# Fitting a minibinder to a DUF1476 protein

A phenylalanine stands out near the end of one of the target's helices, offering a broad, nonpolar ring to any approaching binder. A second phenylalanine lies nearby, among glutamates and arginines. The target is a DUF1476 domain-containing protein from Rhodospirillales, possibly just one domain of it, and the binder is a three-helix minibinder of 65 residues.

Target sequence: MEDDHKKSGKKVLEERKRAFEAKYQQDEEIKFKTRNRANRLLGLWLAGKFGFGEAQTQAYAKDMIETGFADPEGAGVIAKALGDLATHGQNMSEHGLKREMERLTAIASEQIITEMLGDNA

Starting binder: QEPRFDRAGLYEFFRILLLKRSGAPEPRAALYADFFVRFVSKYSPPDATFTEDEARELLRRFLLA

The predicted pose of the binder on its target:
């Protein structure tokens, strides 16, 4: 019907806004999935140190992911891990734990990117 | 009769859970809820509805995927 300059210009702006939002959402989705995966990997690694069986390991990994919701920057996850290490008689420095978390995050990022590209043999 | 969640309901279910549990800023809770609904739509028809127990199981699968 009425598709003058203004309506055409508004449509172009809406298309660019949608493209920006899609890129932002994709980037945020990668960050979200990577964070969850890294927290799961940390839970699995710690469960191994604690000698947990399979069922307890899976429950612990889930609990670590959920802990990450409270603090997306990861402070809550680190605090929980340090407390659980102490409870299980393991003396690990906060620095050492943070370095392990950095390593696990890099692994998680690689896994998530690979899975989102569909190359997961 | 037990209430059922459609996709908008699943969105609100997770968004509110994030706000209550994490103190996440509203835009982040909304964004993560969008990711959850997108996950559900890969495996269910658009008009599917779910019980609360089914919604919690879907969320568990989403988070552990």
């Amino acid at each position: 019907m009425e598709d003058d300059h203004k309506k055409s210009g508004k449509k172009v702006l809406e298309e660019r806004k949608r493209a920006f939002e899609a890129k932002y959402q994709q980037d945020e989705e990668i960050k979200f999935k990577t964070r969850n995966r890294a927290n799961r990997l940390l839970g699995l690694w710690l469960a191994g140190k604690f000698g947990f069986g399979e069922a307890q390991t899976q429950a612990y990994a889930k609990d670590m992911i959920e802990t990450g919701f409270a603090d997306p920057e990861g402070a809550g996850v680190i605090a929980k891990a340090l407390g659980d290490l102490a409870t299980h008689g393991q003396n690990m420095s906060e620095h050492g734990l943070k370095r392990e978390m950095e390593r696990l995050t890099a692994i998680a990022s690689e896994q998530i990117i690979t899975e989102m590209l569909g190359d997961n043999a | 009769q037990e209430p059922r969640f459609d996709r908008a309901g699943l969105y609100e279910f997770f968004r509110i859970l994030l706000l209550k549990r994490s103190g996440a800023p509203e835009p982040r809770a909304a964004l993560y809820a969008d990711f959850f609904v997108r996950f559900v739509s890969k495996y269910s028809p658009p008009d599917a509805t779910f019980t609360e127990d089914e919604a919690r199981e879907l969320l568990r699968r989403f988070l552990l995927a």

Nobody has measured binding here: every structure and outcome is a computed prediction.

At the start, binder helix 1 rests on the first of those rings, target F69. Helix 2 runs along target Q25, E28, E29 and the second ring, F32. Helix 3 touches both rings, and the binder's last residues hydrogen-bond through their backbone to target R37 and R40.

Each mutant is built on and compared with the baseline, the best design so far. Mutations always refer to the binder, and target residues are marked as such.

## 1. R28->K + F62->Y

R28->K + F62->Y — call: worse predicted binding. In the baseline, R28 lies against target P72 and F62 against target F32. The mutant cannot be placed reliably, so there are no new contacts to read. Lysine keeps the charge, while tyrosine adds a hydroxyl that may be awkward in a nonpolar contact, but the pair does not separate these effects. We keep the starting design.

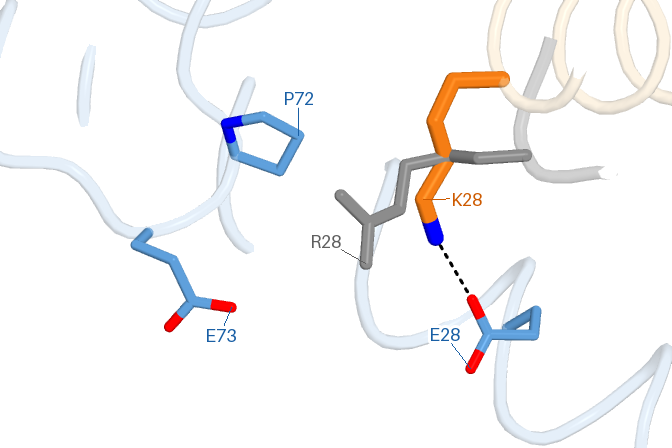
R28->K near target E28, P72 and E73, with the old side chain gray, the new one orange and target residues blue. Dashes in these pictures mark polar contacts in a single prediction; the text follows the consensus of the predictions, so the two can differ.

## 2. R21->L + L64->A

The way I see it, R21->L + L64->A is a gain for predicted binding. Position 21, in helix 1, trades a salt bridge with target E66 for leucine packing on target F69. A64 gives up contact with target K62 but keeps the hydrogen bond to target R40, which needs only the backbone.

Elsewhere, L17 reaches target F69, Y32 hydrogen-bonds to target E28, and R60 takes over the bridge to target E66. S22, R28 and F35 lose contact with target F69, P72 and F32, respectively. Leucines around an aromatic ring are a plausible source of the gain, though neither mutation is tested alone. Both enter the baseline.

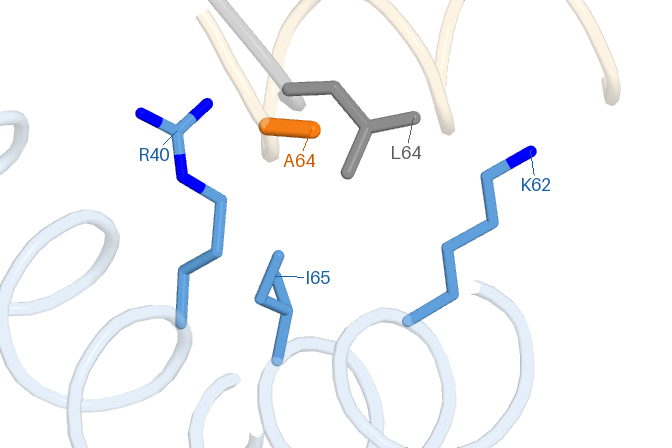
L64->A near target R40, K62 and I65.

## 3. R28->K + Y32->S + R56->L

On this prediction, R28->K + Y32->S + R56->L would make binding much weaker. No dependable pose emerges. In the baseline, R28 only grazes target E28 and R56 has no stable contact, whereas Y32 in helix 2 packs on target F32 and hydrogen-bonds to target E28. Serine is probably too short for either job, making it the leading suspect. The baseline stands.

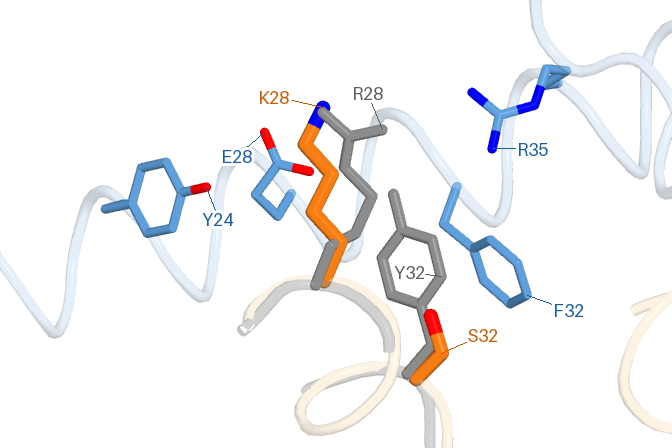
Y32->S and R28->K, laid onto the earlier design's pose, with target Y24, E28, F32 and R35.

## 4. L31->A + A64->V

L31->A + A64->V — call: far worse in the model. The complex loses its defined pose. L31 in helix 2 normally lies along target Q25 and E28, and alanine would cover much less of them. Valine branches close to the backbone and suits a helix poorly, so it could disturb the bond from position 64 to target R40. Either might be responsible, and we keep neither.

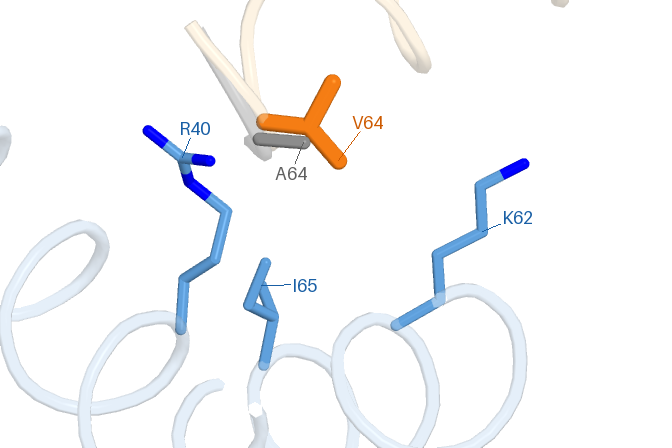
A64->V near target R40, K62 and I65.

## 5. D34->S + A65->S

I read D34->S + A65->S as a predicted gain for binding. Position 34 in helix 2 has no lasting target contact before or after. The terminal A65 brushes target R37 and R40, and serine brushes only the former. Y32 adds packing against target E28. These small shifts do not really explain the improvement, but both serines are carried forward.

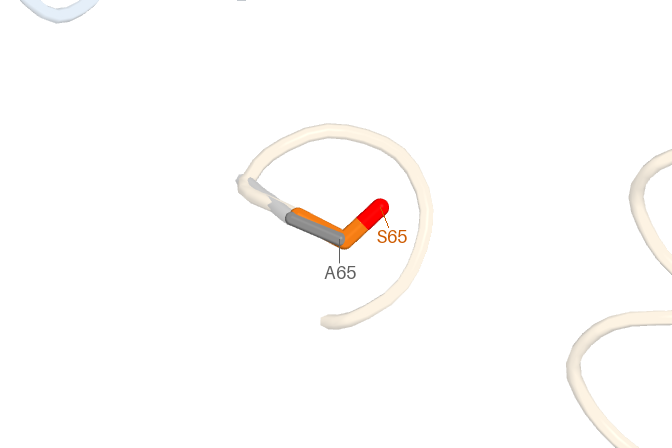
A65->S, with no target residue close enough to be drawn.

## 6. R38->I + L63->K

By this prediction, R38->I + L63->K would weaken binding greatly. The model finds no trustworthy placement. R38 in helix 2 forms a salt bridge with target E29, despite the like charge of target K33 nearby, and isoleucine cannot replace it. L63 in helix 3 touches both target F32 and F69, so lysine would bring a charge into the nonpolar center. Both mutations are dropped.

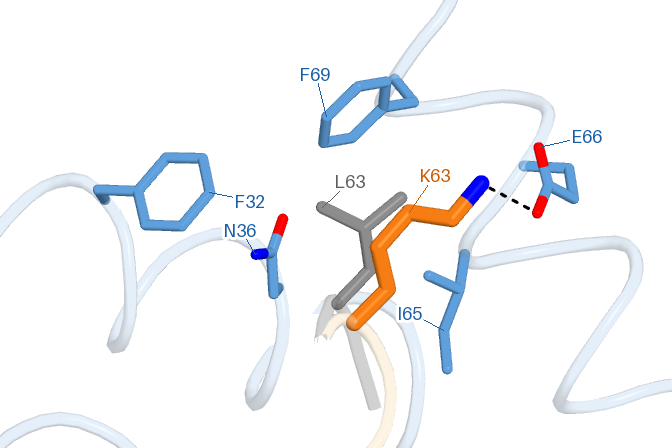
L63->K among target F32, N36, I65, E66 and F69.

## 7. F5->Y + S22->A + E26->P

F5->Y + S22->A + E26->P — call: better, as modelled. Positions 5 and 26 make no steady contact in either form. Position 22 in helix 1 shifts from target P72 to target F69, while L63 loses its contact with that ring. Alanine is small, nonpolar and helix-friendly, which may suit this spot, and proline may stiffen the beginning of helix 2. The credit cannot be divided, and all three join the baseline.

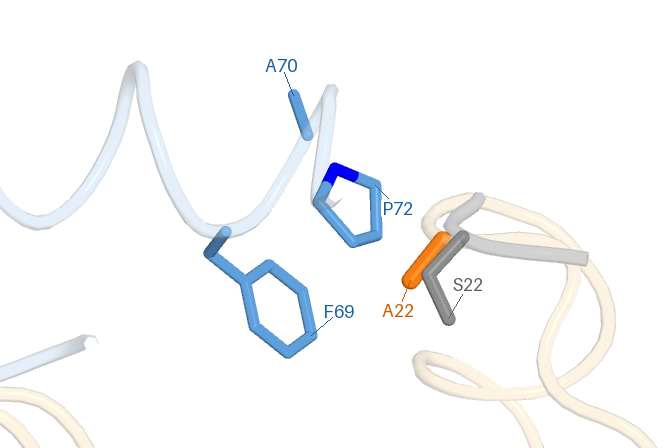
S22->A beside target F69, A70 and P72.

## 8. L18->A + Y32->Q

As I see it, L18->A + Y32->Q is a gain for computed binding. A18 in helix 1 only skims target F69, where leucine packs against it. Q32 still lies on target F32 but gives up tyrosine's hydrogen bond and packing with target E28.

Meanwhile A22 reaches target P72, F35 reaches target E28 and L63 regains target F69, although F14 loses target F32. Trimming two bulky side chains may let the neighbors settle more closely. Evidently position 32 need not be aromatic. This becomes the baseline.

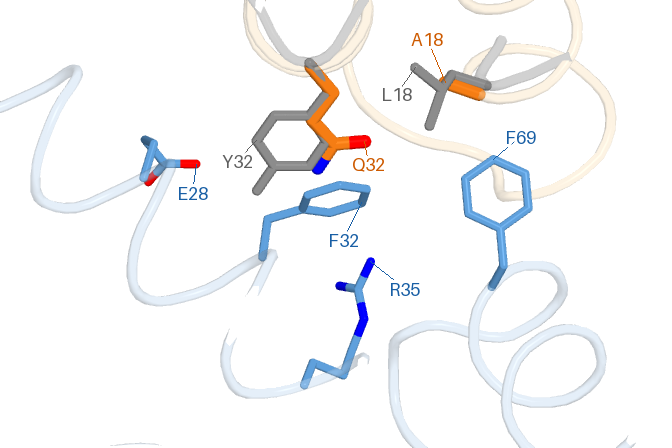
Y32->Q and L18->A with target E28, F32, R35 and F69.

## 9. R38->K + L63->R

On this prediction, R38->K + L63->R would make binding far weaker. No convincing pose remains. Lysine could in principle preserve the bridge from position 38 to target E29, though with less reach. Arginine is the harsher substitution, since L63 now nestles among target F32, I65 and F69. As in mutant 6, a charge in that pocket is the likely problem, but position 38 again changes with it. We retain the baseline.

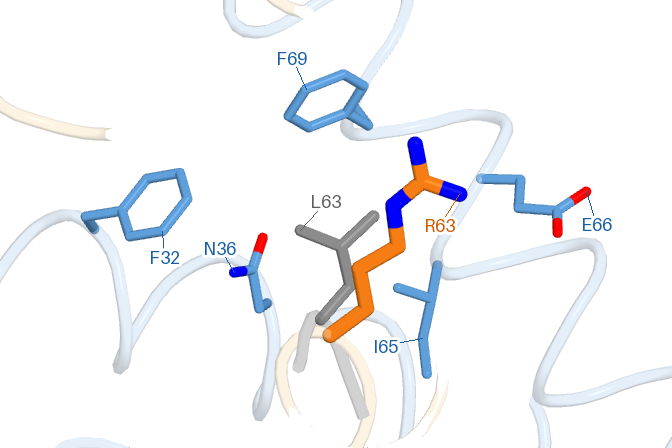
L63->R among target F32, N36, I65, E66 and F69.

## 10. Q32->M + R38->A

Q32->M + R38->A — call: much worse predicted binding. M32 keeps target F32 and also reaches target F69, but A38 has no steady contact, so the bridge to target E29 is gone. L17, A22 and L63 also lose target F69, P72 and F32, respectively. Methionine may crowd its neighbors, and the missing bridge may loosen helix 2. The baseline is unchanged.

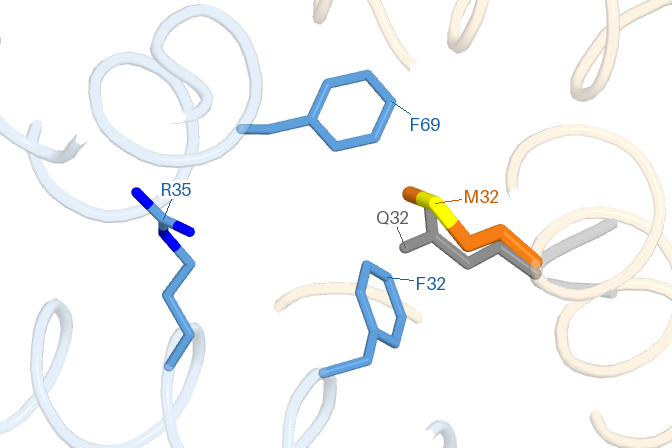
Q32->M near target F32, R35 and F69.

## 11. Q1->N + K20->E

To my eye, Q1->N + K20->E is a non-event for predicted binding. Neither the N-terminal residue nor position 20 in helix 1 engages the target, before or after, which probably explains why even a charge reversal passes unnoticed. The mutations are not kept.

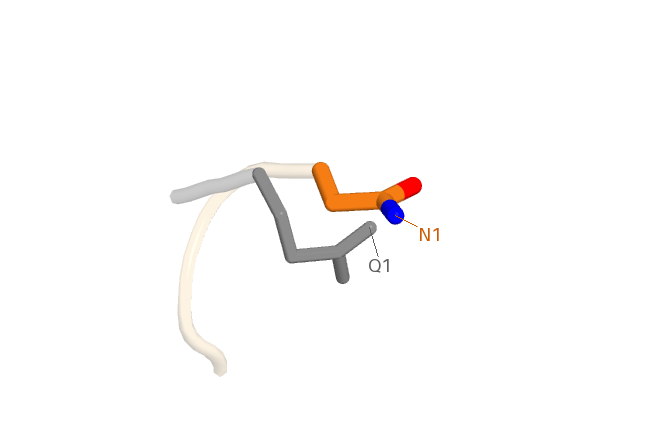
Q1->N, with no target residue near enough to be shown.

## 12. F35->D + L63->V

According to the model, F35->D + L63->V would make binding much weaker. The binder's position becomes uncertain. F35 in helix 2 lies across target E28 and E29, so aspartate would remove a broad surface and put a negative charge beside two others. Valine stays nonpolar but may be too short to span target F32, I65 and F69 as L63 does. We discard both.

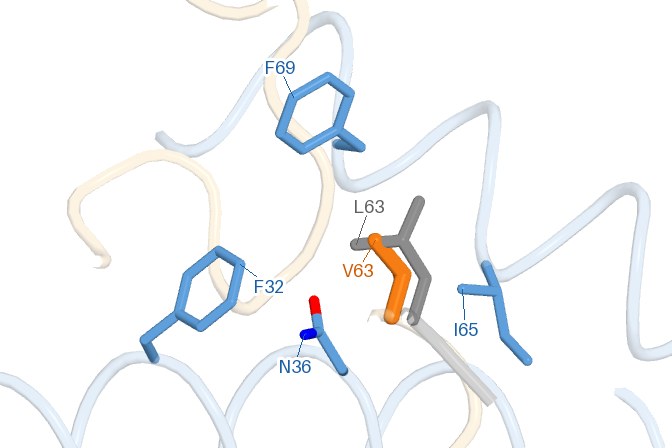
L63->V, laid onto the earlier design's pose, with target F32, N36, I65 and F69.

## 13. L17->V + A22->M

L17->V + A22->M — call: far worse, by prediction. V17 in helix 1 still touches target F69. M22 leaves alanine's partner, target P72, and extends to target F32 and F69. Reaching both rings therefore guarantees nothing: methionine may intrude on occupied space, or valine may support the helix less well than leucine. The baseline stays.

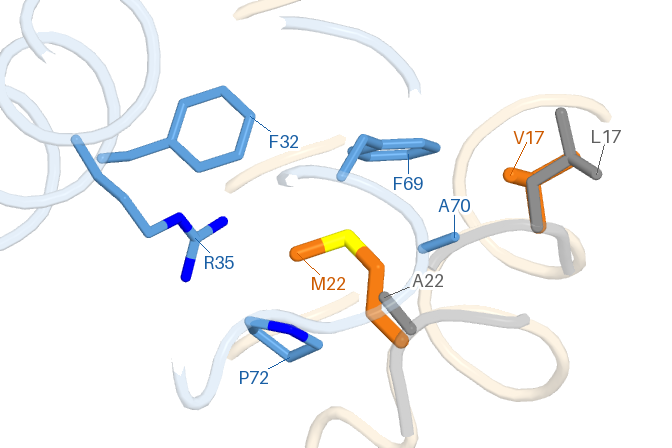
A22->M and L17->V with target F32, R35, F69, A70 and P72.

## 14. L17->Q + A22->G

The way I see it, L17->Q + A22->G is a large loss for modelled binding. Q17 remains on target F69, and A18 now packs there too, but G22 hardly reaches target A70 and P72. Glutamine is a more polar partner for the ring, while glycine removes a methyl group and tends to loosen helices. Together with mutant 13, this suggests a close fit at one or both positions. Neither mutation is adopted.

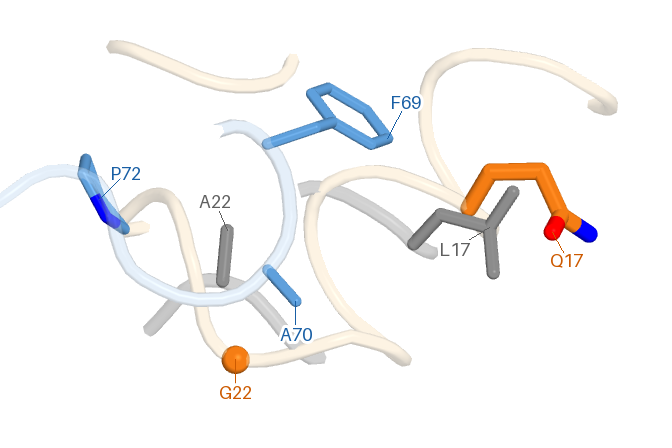
A22->G and L17->Q with target F69, A70 and P72.

## 15. L31->Q + L63->M

On this prediction, L31->Q + L63->M would make binding weaker. Q31 hydrogen-bonds to target Q25 instead of packing on it, and stays against target E28. M63 keeps target F32, I65 and F69 and adds target N36.

F35 gains target F32, R60 gains target K62, K42 bridges to target D119, and R38 moves clear of target K33. However, L17 leaves target F69, and R28 loses a salt bridge it makes with target E28 in the baseline. Those losses, or methionine's flexibility, may outweigh the additions, though the contacts do not settle it. We stay with the baseline.

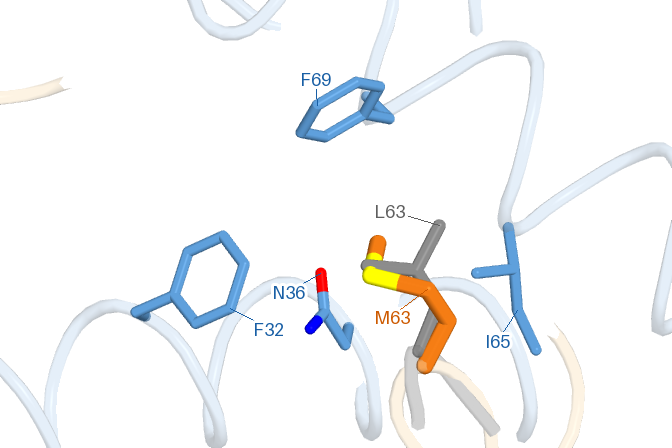
L63->M among target F32, N36, I65 and F69.

## 16. R28->K + R60->L

R28->K + R60->L — call: no real difference in predicted binding. K28 preserves the bridge to target E28, L60 in helix 3 rests on target E66 as arginine does, and S65 gains a backbone hydrogen bond to target R37. Lysine's acceptability here points suspicion toward its partners in mutants 1 and 3, although those had different baselines. Nothing is carried forward.

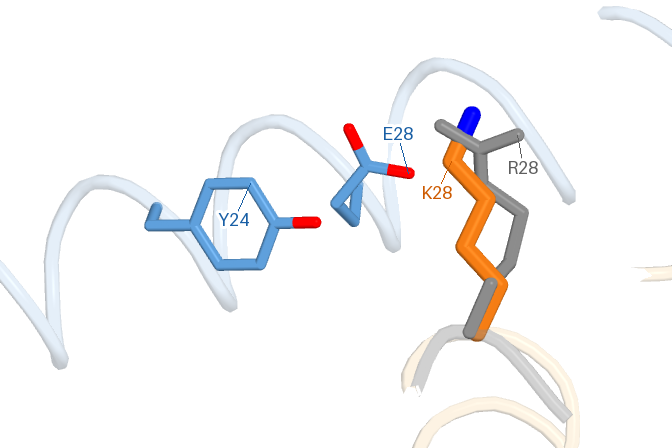
R28->K near target Y24 and E28.

## 17. R15->K + R60->L

I take R15->K + R60->L to be a non-event for computed binding. Position 15 in helix 1 has no steady contact with either side chain, and L60 again lies on target E66. L21 slips off target F69 and R28 approaches the like-charged target K31, at no apparent net cost. Position 60 seems not to need its charge. The baseline holds.

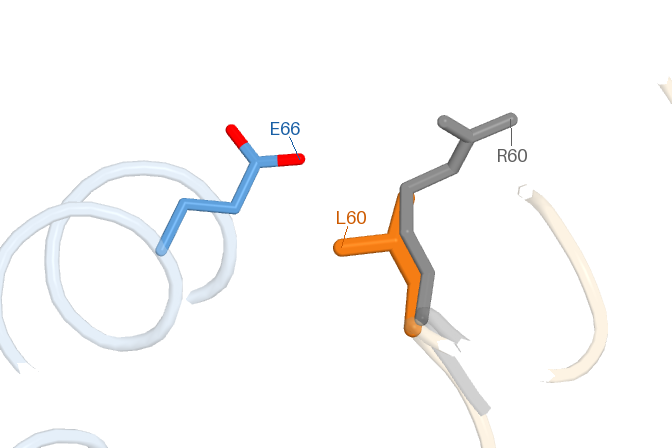
R60->L beside target E66.

## 18. F14->V + F62->I

On this prediction, F14->V + F62->I would make binding far weaker. The mutant has no reliable pose. F14 in helix 1 meets target F69, and F62 in helix 3 meets target F32. Both replacements are nonpolar but smaller and branched, so they probably fail to fill the space of the rings, either at the interface or within the binder. Neither is kept.

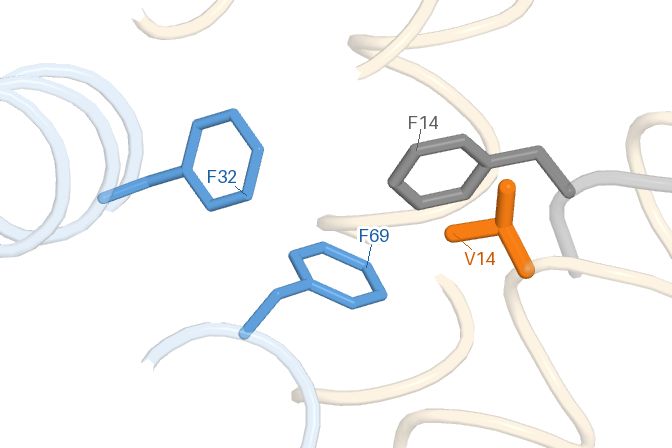
F14->V near target F32 and F69.

## What this target wants

The best design is mutant 8, which accumulates R21->L + L64->A + D34->S + A65->S + F5->Y + S22->A + E26->P + L18->A + Y32->Q. It is predicted to bind far better than the start, with a confidently modelled interface.

Final binder: QEPRYDRAGLYEFFRILALKLAGAPPPRAALQASFFVRFVSKYSPPDATFTEDEARELLRRFLAS

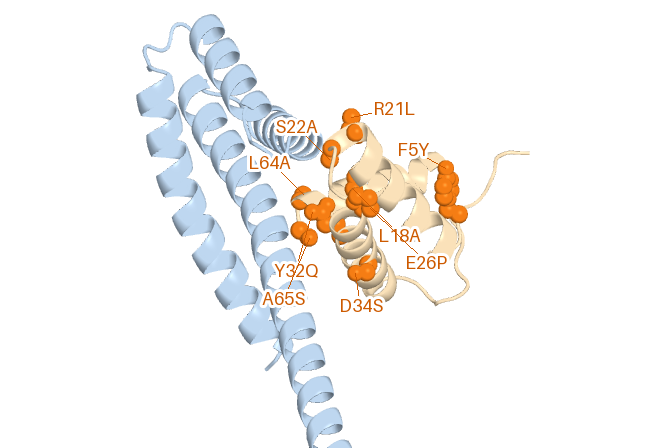
The whole final complex, with the target pale blue, the binder pale orange and side chains that differ from the start as orange spheres.

Because the mutations come in groups, preferences at single positions are inferences. The predictions favor a fitted nonpolar surface around the target's two rings: F14, L17 and L21 on target F69, F62 and the slender Q32 on target F32, and L63 touching both along with target I65. Alanine suits position 18, and also position 22 beside target P72.

Around this center, they favor L31 and F35 lying along target Q25, E28 and E29, arginine or lysine at 28 for target E28, and R38 for target E29. Position 64 holds target R40 through its backbone, so alanine suffices. Position 60 accepts arginine or leucine, and positions 1, 15 and 20 tolerate the substitutions tried.

The predictions disfavor designs with a charge or a shorter side chain at 63, an acid at 35, no arginine at 38, or replacements for the phenylalanines at 14 and 62. Methionine or glycine at 22, and serine or methionine at 32, also appear only in poorer designs. On this target, the model appears to reward side chains of the right size more than additional contacts.